The target is a DUF5405 family protein from Rahnella, possibly a single domain of it: MRIEIDNKWVITSDKFQFILQEKGIAKSGKNEGEEVLKNASFHSKMDSLLRSLIMKEVRDSDVTSLREMDAKIDRVCMEISKTFTHLTAEQLSAEDA

The starting design is a 63-residue minibinder: SKNEAVRRMAYKNMKIIMKAVMKLNMKAKAGELTEDEFYKKANKVTDEGLAATRKEAIKILRQ

Here is the predicted structure of the unmutated complex.
């Protein structure tokens, strides 16, 4: 599974966990100027990852009005909604255990 | 398709969650909530909303 959110976040998974990373640009070395993934966080449940992402997006925002809030909500929530299409009913129910 | 139905349902629910959390953040910035009160309330809203969204998704996928 690989999901990109707002050209800023990448969600991947392996057989043990969900991984949230930030996109950045390499500042030096042979890959200078290329996209890199940084600040990885590891979550045993998708809900833990999504909670972290939602909090980061809310706390990092400079939104001062409900209009600005609606525009950000539409963009971020459209991408987050895709994470639910990558899981089976069995995988989704496993988080409730 | 079931996947598109799940995505549309999740989109709607995520907007409700994000809007609620952003309103809490505005109260915290205005000094109406402490940082601890903000995270407690925001985590609760988010956890409950995500759990409800998973339950709805499972229901759709098992139709």
């Amino acid at each position: 599974m690989r999901i990109e959110i707002d050209n800023k976040w990448v969600i991947t998974s392996d057989k043990f966990q969900f991984i949230l990373q930030e996109k950045g640009i390499a500042k030096s070395g042979k890959n200078e100027g290329e996209e890199v993934l940084k600040n990885a966080s590891f979550h045993s449940k998708m809900d833990s990852l999504l909670r972290s992402l939602i909090m980061k997006e809310v706390r990092d925002s400079d939104v001062t009005s409900l209009r600005e809030m609606d525009a950000k909500i539409d963009r971020v929530c459209m991408e987050i909604s895709k994470t639910f299409t990558h899981l089976t009913a069995e995988q989704l129910s496993a988080e409730d255990a | 398709s079931k996947n598109e139905a799940v995505r549309r349902m999740a989109y709607k629910n995520m907007k409700i969650i994000m809007k609620a959390v952003m309103k809490l953040n505005m109260k915290a910035k205005a000094g109406e909530l402490t940082e601890d009160e903000f995270y407690k309330k925001a985590n609760k809203v988010t956890d409950e909303g995500l759990a409800a969204t998973r339950k709805e998704a499972i229901k759709i996928l098992r139709q």

The site is mostly helical. The binder's first helix lies along the target's Ile73, Cys77 and Phe84 and reaches Val58, while its second runs from the target's Arg59 and Arg51 to an acidic patch made of Asp47, Glu95 and Asp96.

All structures and changes in binding described here are computational predictions, unconfirmed by measurement. Each variant is built on the working design, the best so far, and ranked against it.

## Three methyl-rich side chains and a glutamine

What does Y11V/M18L/M22L/R54Q do? The variant ranks far lower. The binder's Val11 loses tyrosine's hydrogen bond to target Asp74, both leucines reach less of the surface around target Ile73 than the methionines did, and Gln54 gives up arginine's salt bridges to the acidic patch. Any of these losses could contribute.

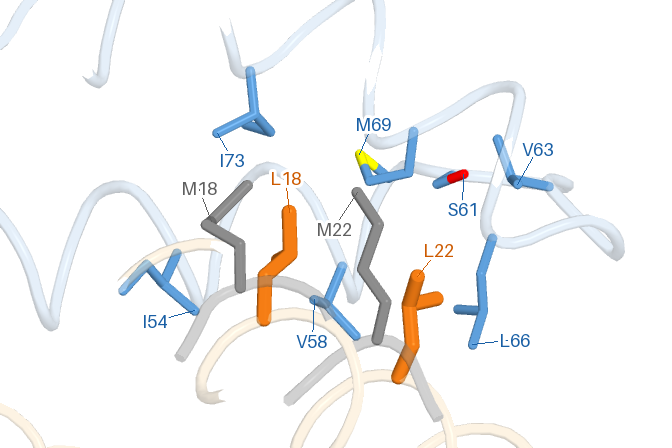
M18L and M22L near target Val58, Met69 and Ile73, with old side chains in gray, new ones in orange and target residues in blue. Only one of the repeated predictions is pictured each time, with dashes for its possible hydrogen bonds; some don't hold up in repeat predictions, and the text doesn't count them.

## Late in the first helix

How does K23Q/A28M compare? It ranks about the same. The binder's Gln23 lets go of target Leu66, while Met28 settles against target Arg59. These contacts may matter little, or the changes may cancel.

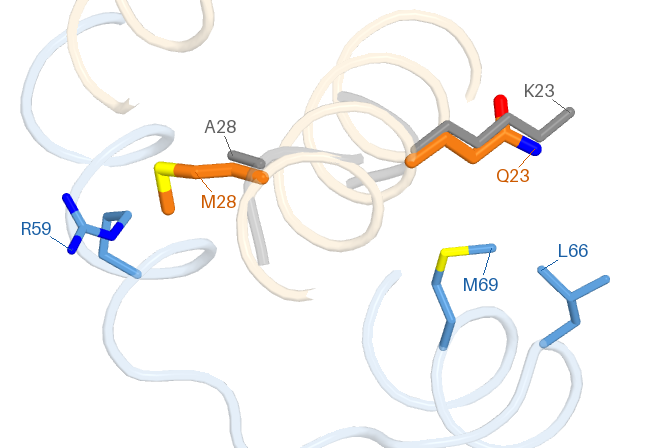
K23Q and A28M with target Arg59, Leu66 and Met69.

## Polar residues on the second helix

What happens with F38K/I58T? The ranking drops sharply. The binder's Phe38 rested against target Arg59, but Lys38 finds no stable partner, perhaps because like charges repel. Its Thr58 keeps target Leu92 and loses Ser93, offering less nonpolar surface than isoleucine.

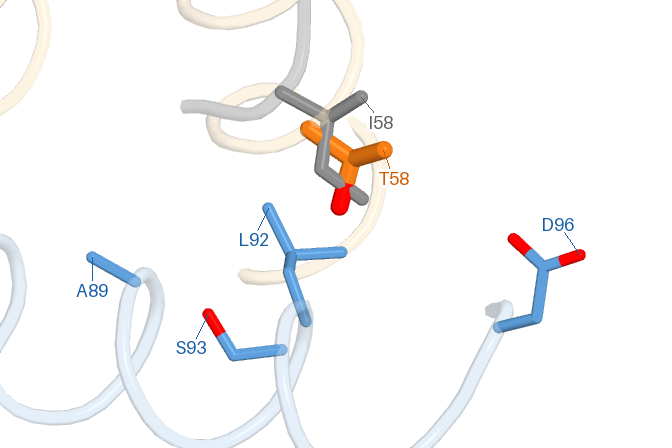
I58T beside target Ala89, Leu92 and Ser93.

## Along the second helix

Where does N43Q/R54Y/L61V/R62H land? It ranks lower. The binder's Tyr54 lies against target Asp47, Phe84 and Leu87, but a neutral ring cannot replace arginine's salt bridges, which may be part of the cost. Its Gln43 keeps target Arg51, while Val61 and His62 both leave target Ala89.

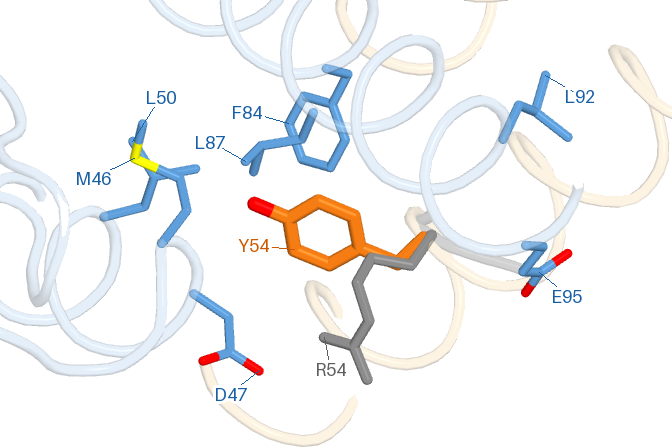
R54Y among target Asp47, Phe84, Leu87 and Glu95.

## Early in the first helix

Does R7Q/Y11L move the ranking? Not appreciably. The binder's Gln7 covers target Ser81 and Thr85 just as arginine did. Its Leu11 loses the hydrogen bond to target Asp74 but stays on Cys77 and Met78, suggesting that nonpolar coverage is enough here.

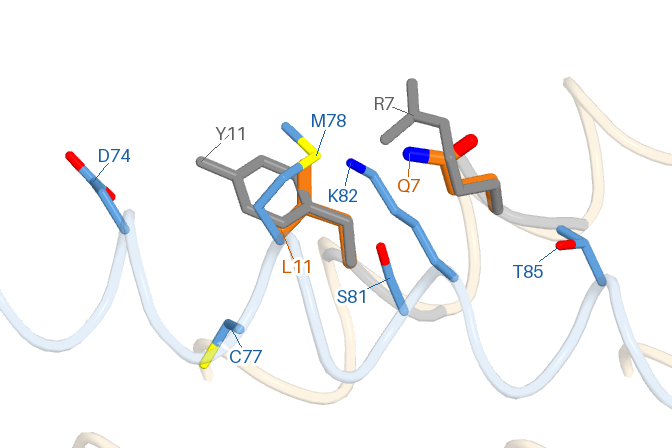
Y11L and R7Q facing target Asp74, Cys77, Met78, Ser81 and Thr85.

## A pair of acids

How does F38D/T46E fare? It ranks far lower, and the complex cannot be placed with confidence. The binder's Phe38 and Thr46 lay against target Arg59 and Arg51, so acids might seem natural partners. They may instead be costly to bury beside nonpolar residues, though there are no reliable contacts to test that idea.

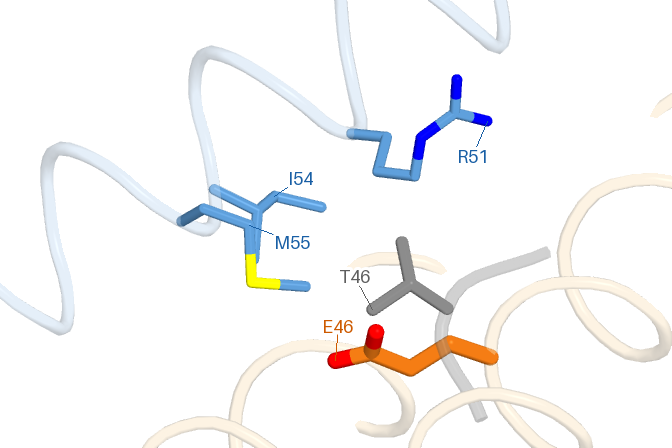
T46E near target Arg51, Ile54 and Met55, with the variant laid onto the working design's pose.

## Two rings, a lysine and a glycine

What comes of V6F/Y11K/R54Y/K55G? This variant falls far below the working design. The binder's Phe6 spreads over target Phe84, Thr85 and Thr88, but Lys11 holds only target Cys77 and Tyr54 forms no salt bridges. Position 55 has no stable target contact before or after, although glycine could weaken the binder's helix.

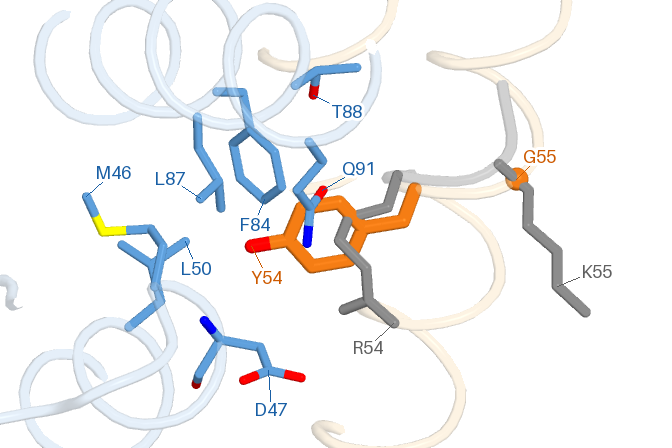
R54Y and K55G near target Asp47, Phe84, Leu87 and Gln91.

## The middle of each helix

What is the effect of M18A/N43I? The variant ranks lower. The binder's Met18 spanned target Ile73, Val76 and Cys77, whereas alanine reaches only Ile73, probably leaving a gap. Its Ile43 keeps target Arg51 and adds Met55, yet the pair is still a net loss.

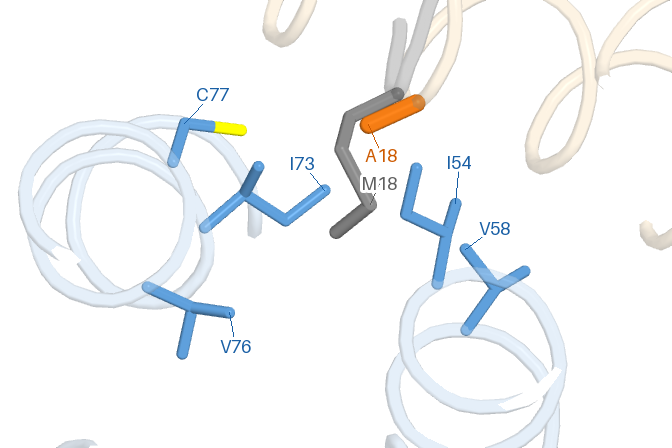
M18A facing target Ile73, Val76 and Cys77.

## Either side of target Phe84

How does V6L/R54T rank? It comes out about level. The binder's Thr54 has no salt bridges, but it hydrogen bonds to target Asp47 and stays against Leu92. Its Leu6 adds target Thr85 to the existing contact with Phe84. Arginine at 54 is therefore replaceable in this combination, possibly with help from the leucine.

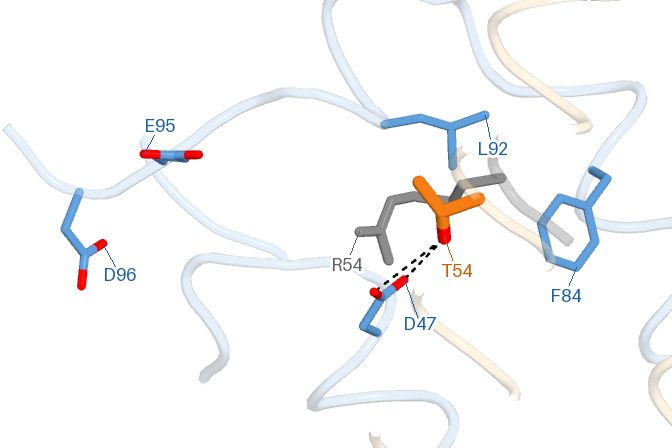
R54T with target Asp47, Leu92, Glu95 and Asp96.

## Two asparagines

What does N3H/N25I bring? A lower ranking. The binder's His3 gains contact with target Thr85 and Ala89. Its Ile25 keeps target Val58 but loses asparagine's hydrogen bond to Arg59 and puts nothing in its place, which could count against the pair.

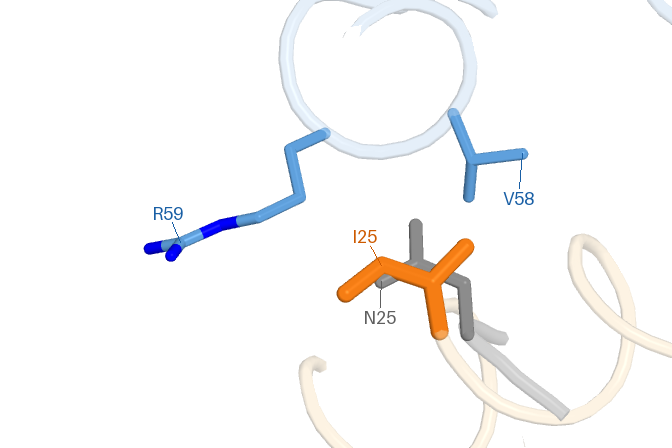
N25I beside target Val58 and Arg59.

## Like for like

What changes with N3Q/K23R/L50M/I58L? The ranking barely shifts. The binder's Met50 keeps leucine's contacts with target Asp47 and Leu50, and its Leu58 adds target Ala89 to Leu92 and Ser93. Its Gln3 still only grazes target Thr85, and Arg23 leaves target Leu66. Preserving each side chain's character seems to be tolerated.

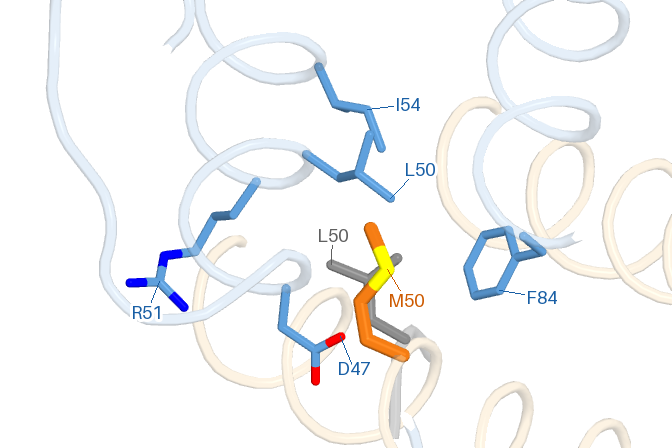
L50M near target Asp47, Leu50 and Phe84.

## Histidines on the second helix

How does L50H/I58H/L61V/R62H perform? It ranks far lower. The binder's His50 still meets target Asp47 and Leu50, but His58, Val61 and His62 all lose steady contact with the target. That end of the helix had covered target Ala89, Leu92 and Ser93, so losing its nonpolar grip is a plausible cause.

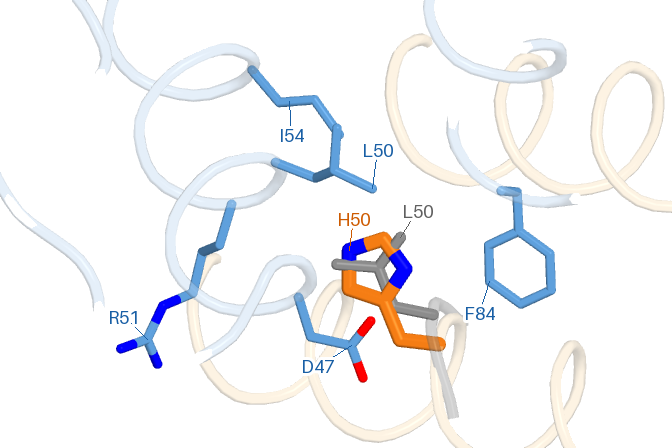
L50H near target Asp47, Leu50 and Ile54.

## A glutamine and a tyrosine

Where does R54Q/L61Y place? Lower than the working design. The binder's Gln54 trades the acidic patch and target Leu92 for a contact with target Met46, while its Tyr61 moves from target Ala89 to Thr88 and Leu92. Unlike threonine, glutamine makes no hydrogen bond to target Asp47, which may help explain the drop.

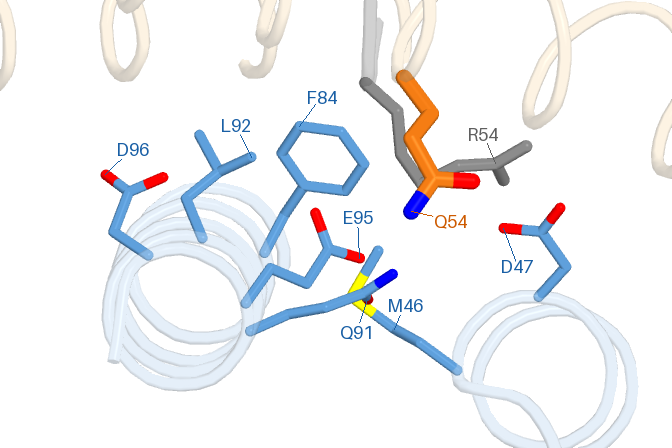
R54Q with target Met46, Asp47, Leu92, Glu95 and Asp96.

## Charges near the acidic patch

What follows from Y39A/A51D/R54N/K55E? A steep fall in rank. The binder's Asn54 hydrogen bonds to target Asp47, but Asp51 puts a like charge close to that same residue. Its Ala39 and Glu55 have little or no target contact, as before. Removing positive charge while adding negative charge probably suits this acidic surface poorly.

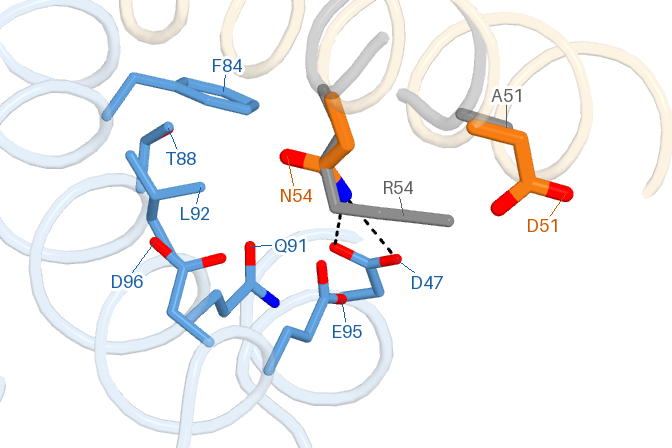
R54N and A51D near target Asp47, Glu95 and Asp96.

## A valine and a charge reversal

Does A10V/K55E make a difference? The rank is essentially unchanged. The binder's Val10 adds target Ile80 to alanine's contacts with Ser81 and Phe84, so there appears to be room for a slightly larger side chain. Its Glu55 stays clear of the target, and seems unlikely to explain the previous variant's fall by itself.

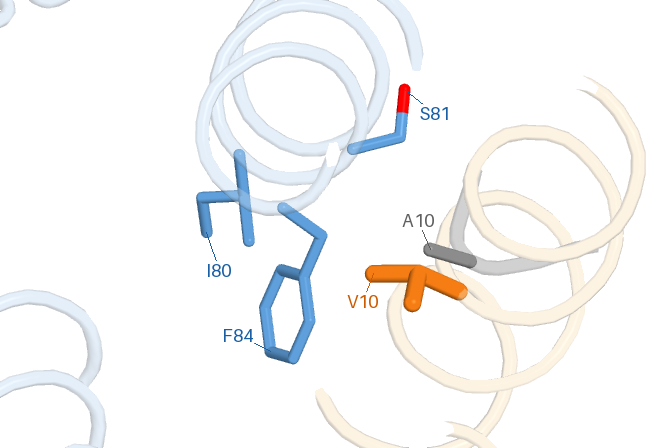
A10V against target Ile80, Ser81 and Phe84.

## Positions 16 and 30

What about I16V/A30K? It ranks alongside the working design. Neither binder position holds a target contact before or after mutation, which fits the neutral result.

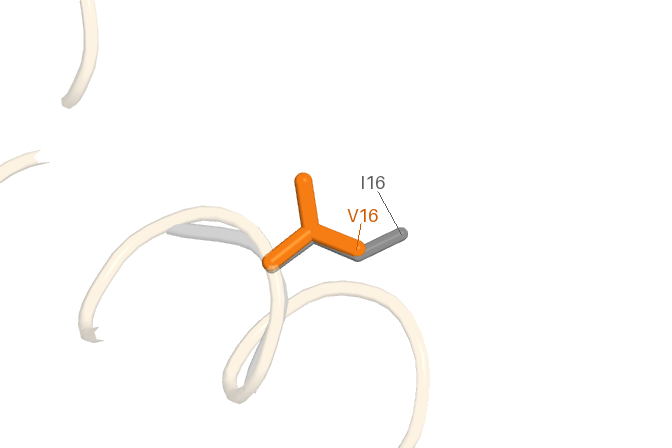
I16V, with no target residue close enough to be drawn.

## Changes across both helices

How does Y11W/T46V/T53N/L61M turn out? It holds roughly the same rank. The binder's Trp11 keeps target Cys77 and Met78 and hydrogen bonds to the backbone of Asp74. Its Val46 adds target Ile54, Asn53 stays on target Phe84, and Met61 shifts from target Ala89 to Leu87 and Leu92. Each replacement still finds a partner, which may be why little changes.

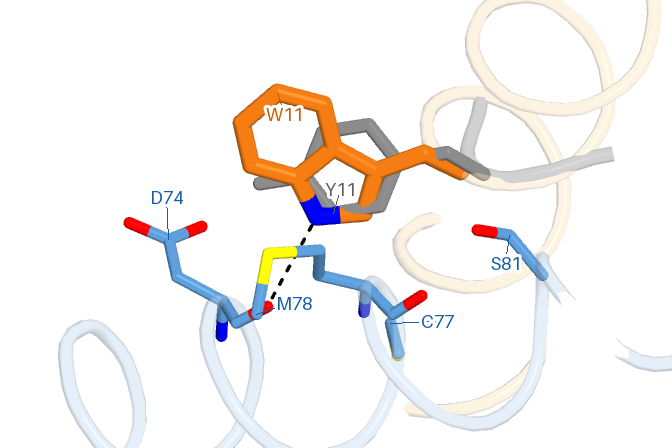
Y11W beside target Asp74, Cys77 and Met78.

## One larger, one smaller

What does M22F/I58V do to the ranking? The variant ranks higher and becomes the working design. The binder's Phe22 keeps methionine's contacts with target Val58, Met69, Lys72 and Ile73 and extends to Ser61 and Val63, so the broad ring may fill this largely nonpolar hollow better. The binder's Val58 adds target Ala89 while keeping Leu92 and Ser93. Neither mutation is tested alone, so the credit belongs to the pair.

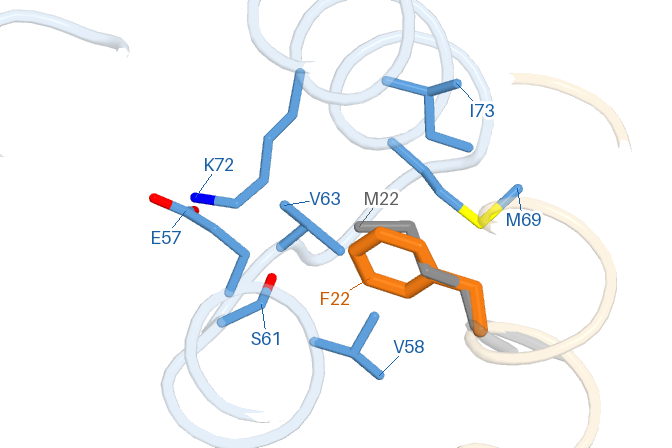
M22F among target Val58, Ser61, Val63, Met69, Lys72 and Ile73.

## Around the rim

With Phe22 and Val58 in the binder, how does R7Q/N25M/K55R/L61Y compare? It ranks higher, and all four mutations are carried forward. The binder's Arg55 forms a salt bridge with target Asp96, which lysine only brushed. Its Met25 gives up the hydrogen bond to target Arg59 but, unlike isoleucine earlier, lies against both Val58 and Arg59, and binder Tyr39 now hydrogen bonds to that arginine.

The binder's Gln7 keeps target Ser81 but loses Thr85, and its Tyr61 moves from target Ala89 to Leu92. Both mutations appeared earlier in variants that did not rank higher, and no single one of the four can be credited.

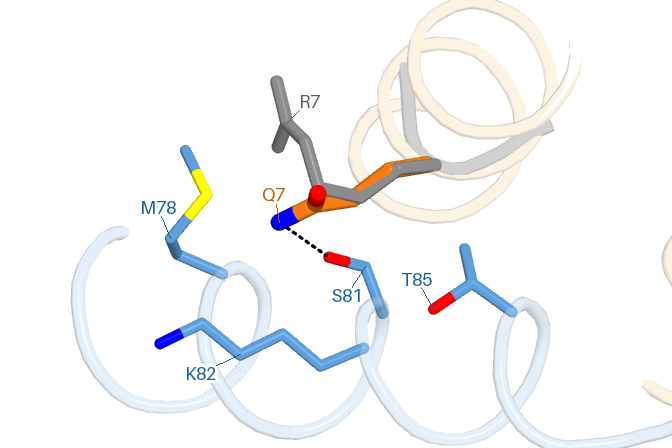
R7Q near target Ser81 and Thr85.

## What the target asks of a binder

The best design carries R7Q/M22F/N25M/K55R/I58V/L61Y and ranks far higher than the start, with a confidently predicted interface: SKNEAVQRMAYKNMKIIMKAVFKLMMKAKAGELTEDEFYKKANKVTDEGLAATRREAVKIYRQ

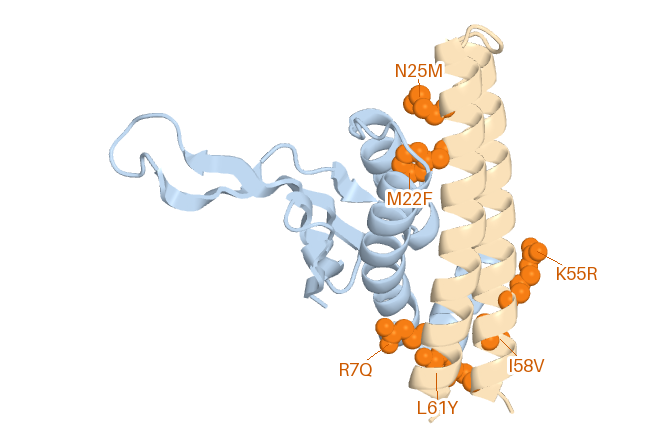
The final complex, with the target in pale blue, the binder in pale orange and side chains that differ from the start as orange spheres.

On the binder's first helix, the predictions favor a continuous nonpolar face. Val6, Ala10 and Met14 cover target Phe84, and Met18 reaches Ile73, Val76 and Cys77. Position 11 accepts tyrosine, leucine or tryptophan over target Cys77 and Met78, while Lys15 pairs with target Asp74. Phe22 and Met25 complete the face, although in the final model Phe22 retains only its contact with target Met69.

On the second helix, the predictions favor matching the target's charges. The binder's Glu35 and Asp47 pair with target Arg59 and Arg51, and its Arg54 and Arg55 meet the acidic patch, with threonine a workable alternative at 54 alongside Leu6. Between and beyond these charges, the favored binder residues are phenylalanine at 38, threonine or valine at 46, leucine or methionine at 50, and valine, isoleucine or leucine at 58.

Since every variant combines mutations, the things to avoid are inferences. In the binder, they are shortening Met18, putting a charge at 38 or 46, making 58 polar, adding an acid at 51, and replacing Arg54 with a residue that neither salt bridges nor hydrogen bonds to target Asp47.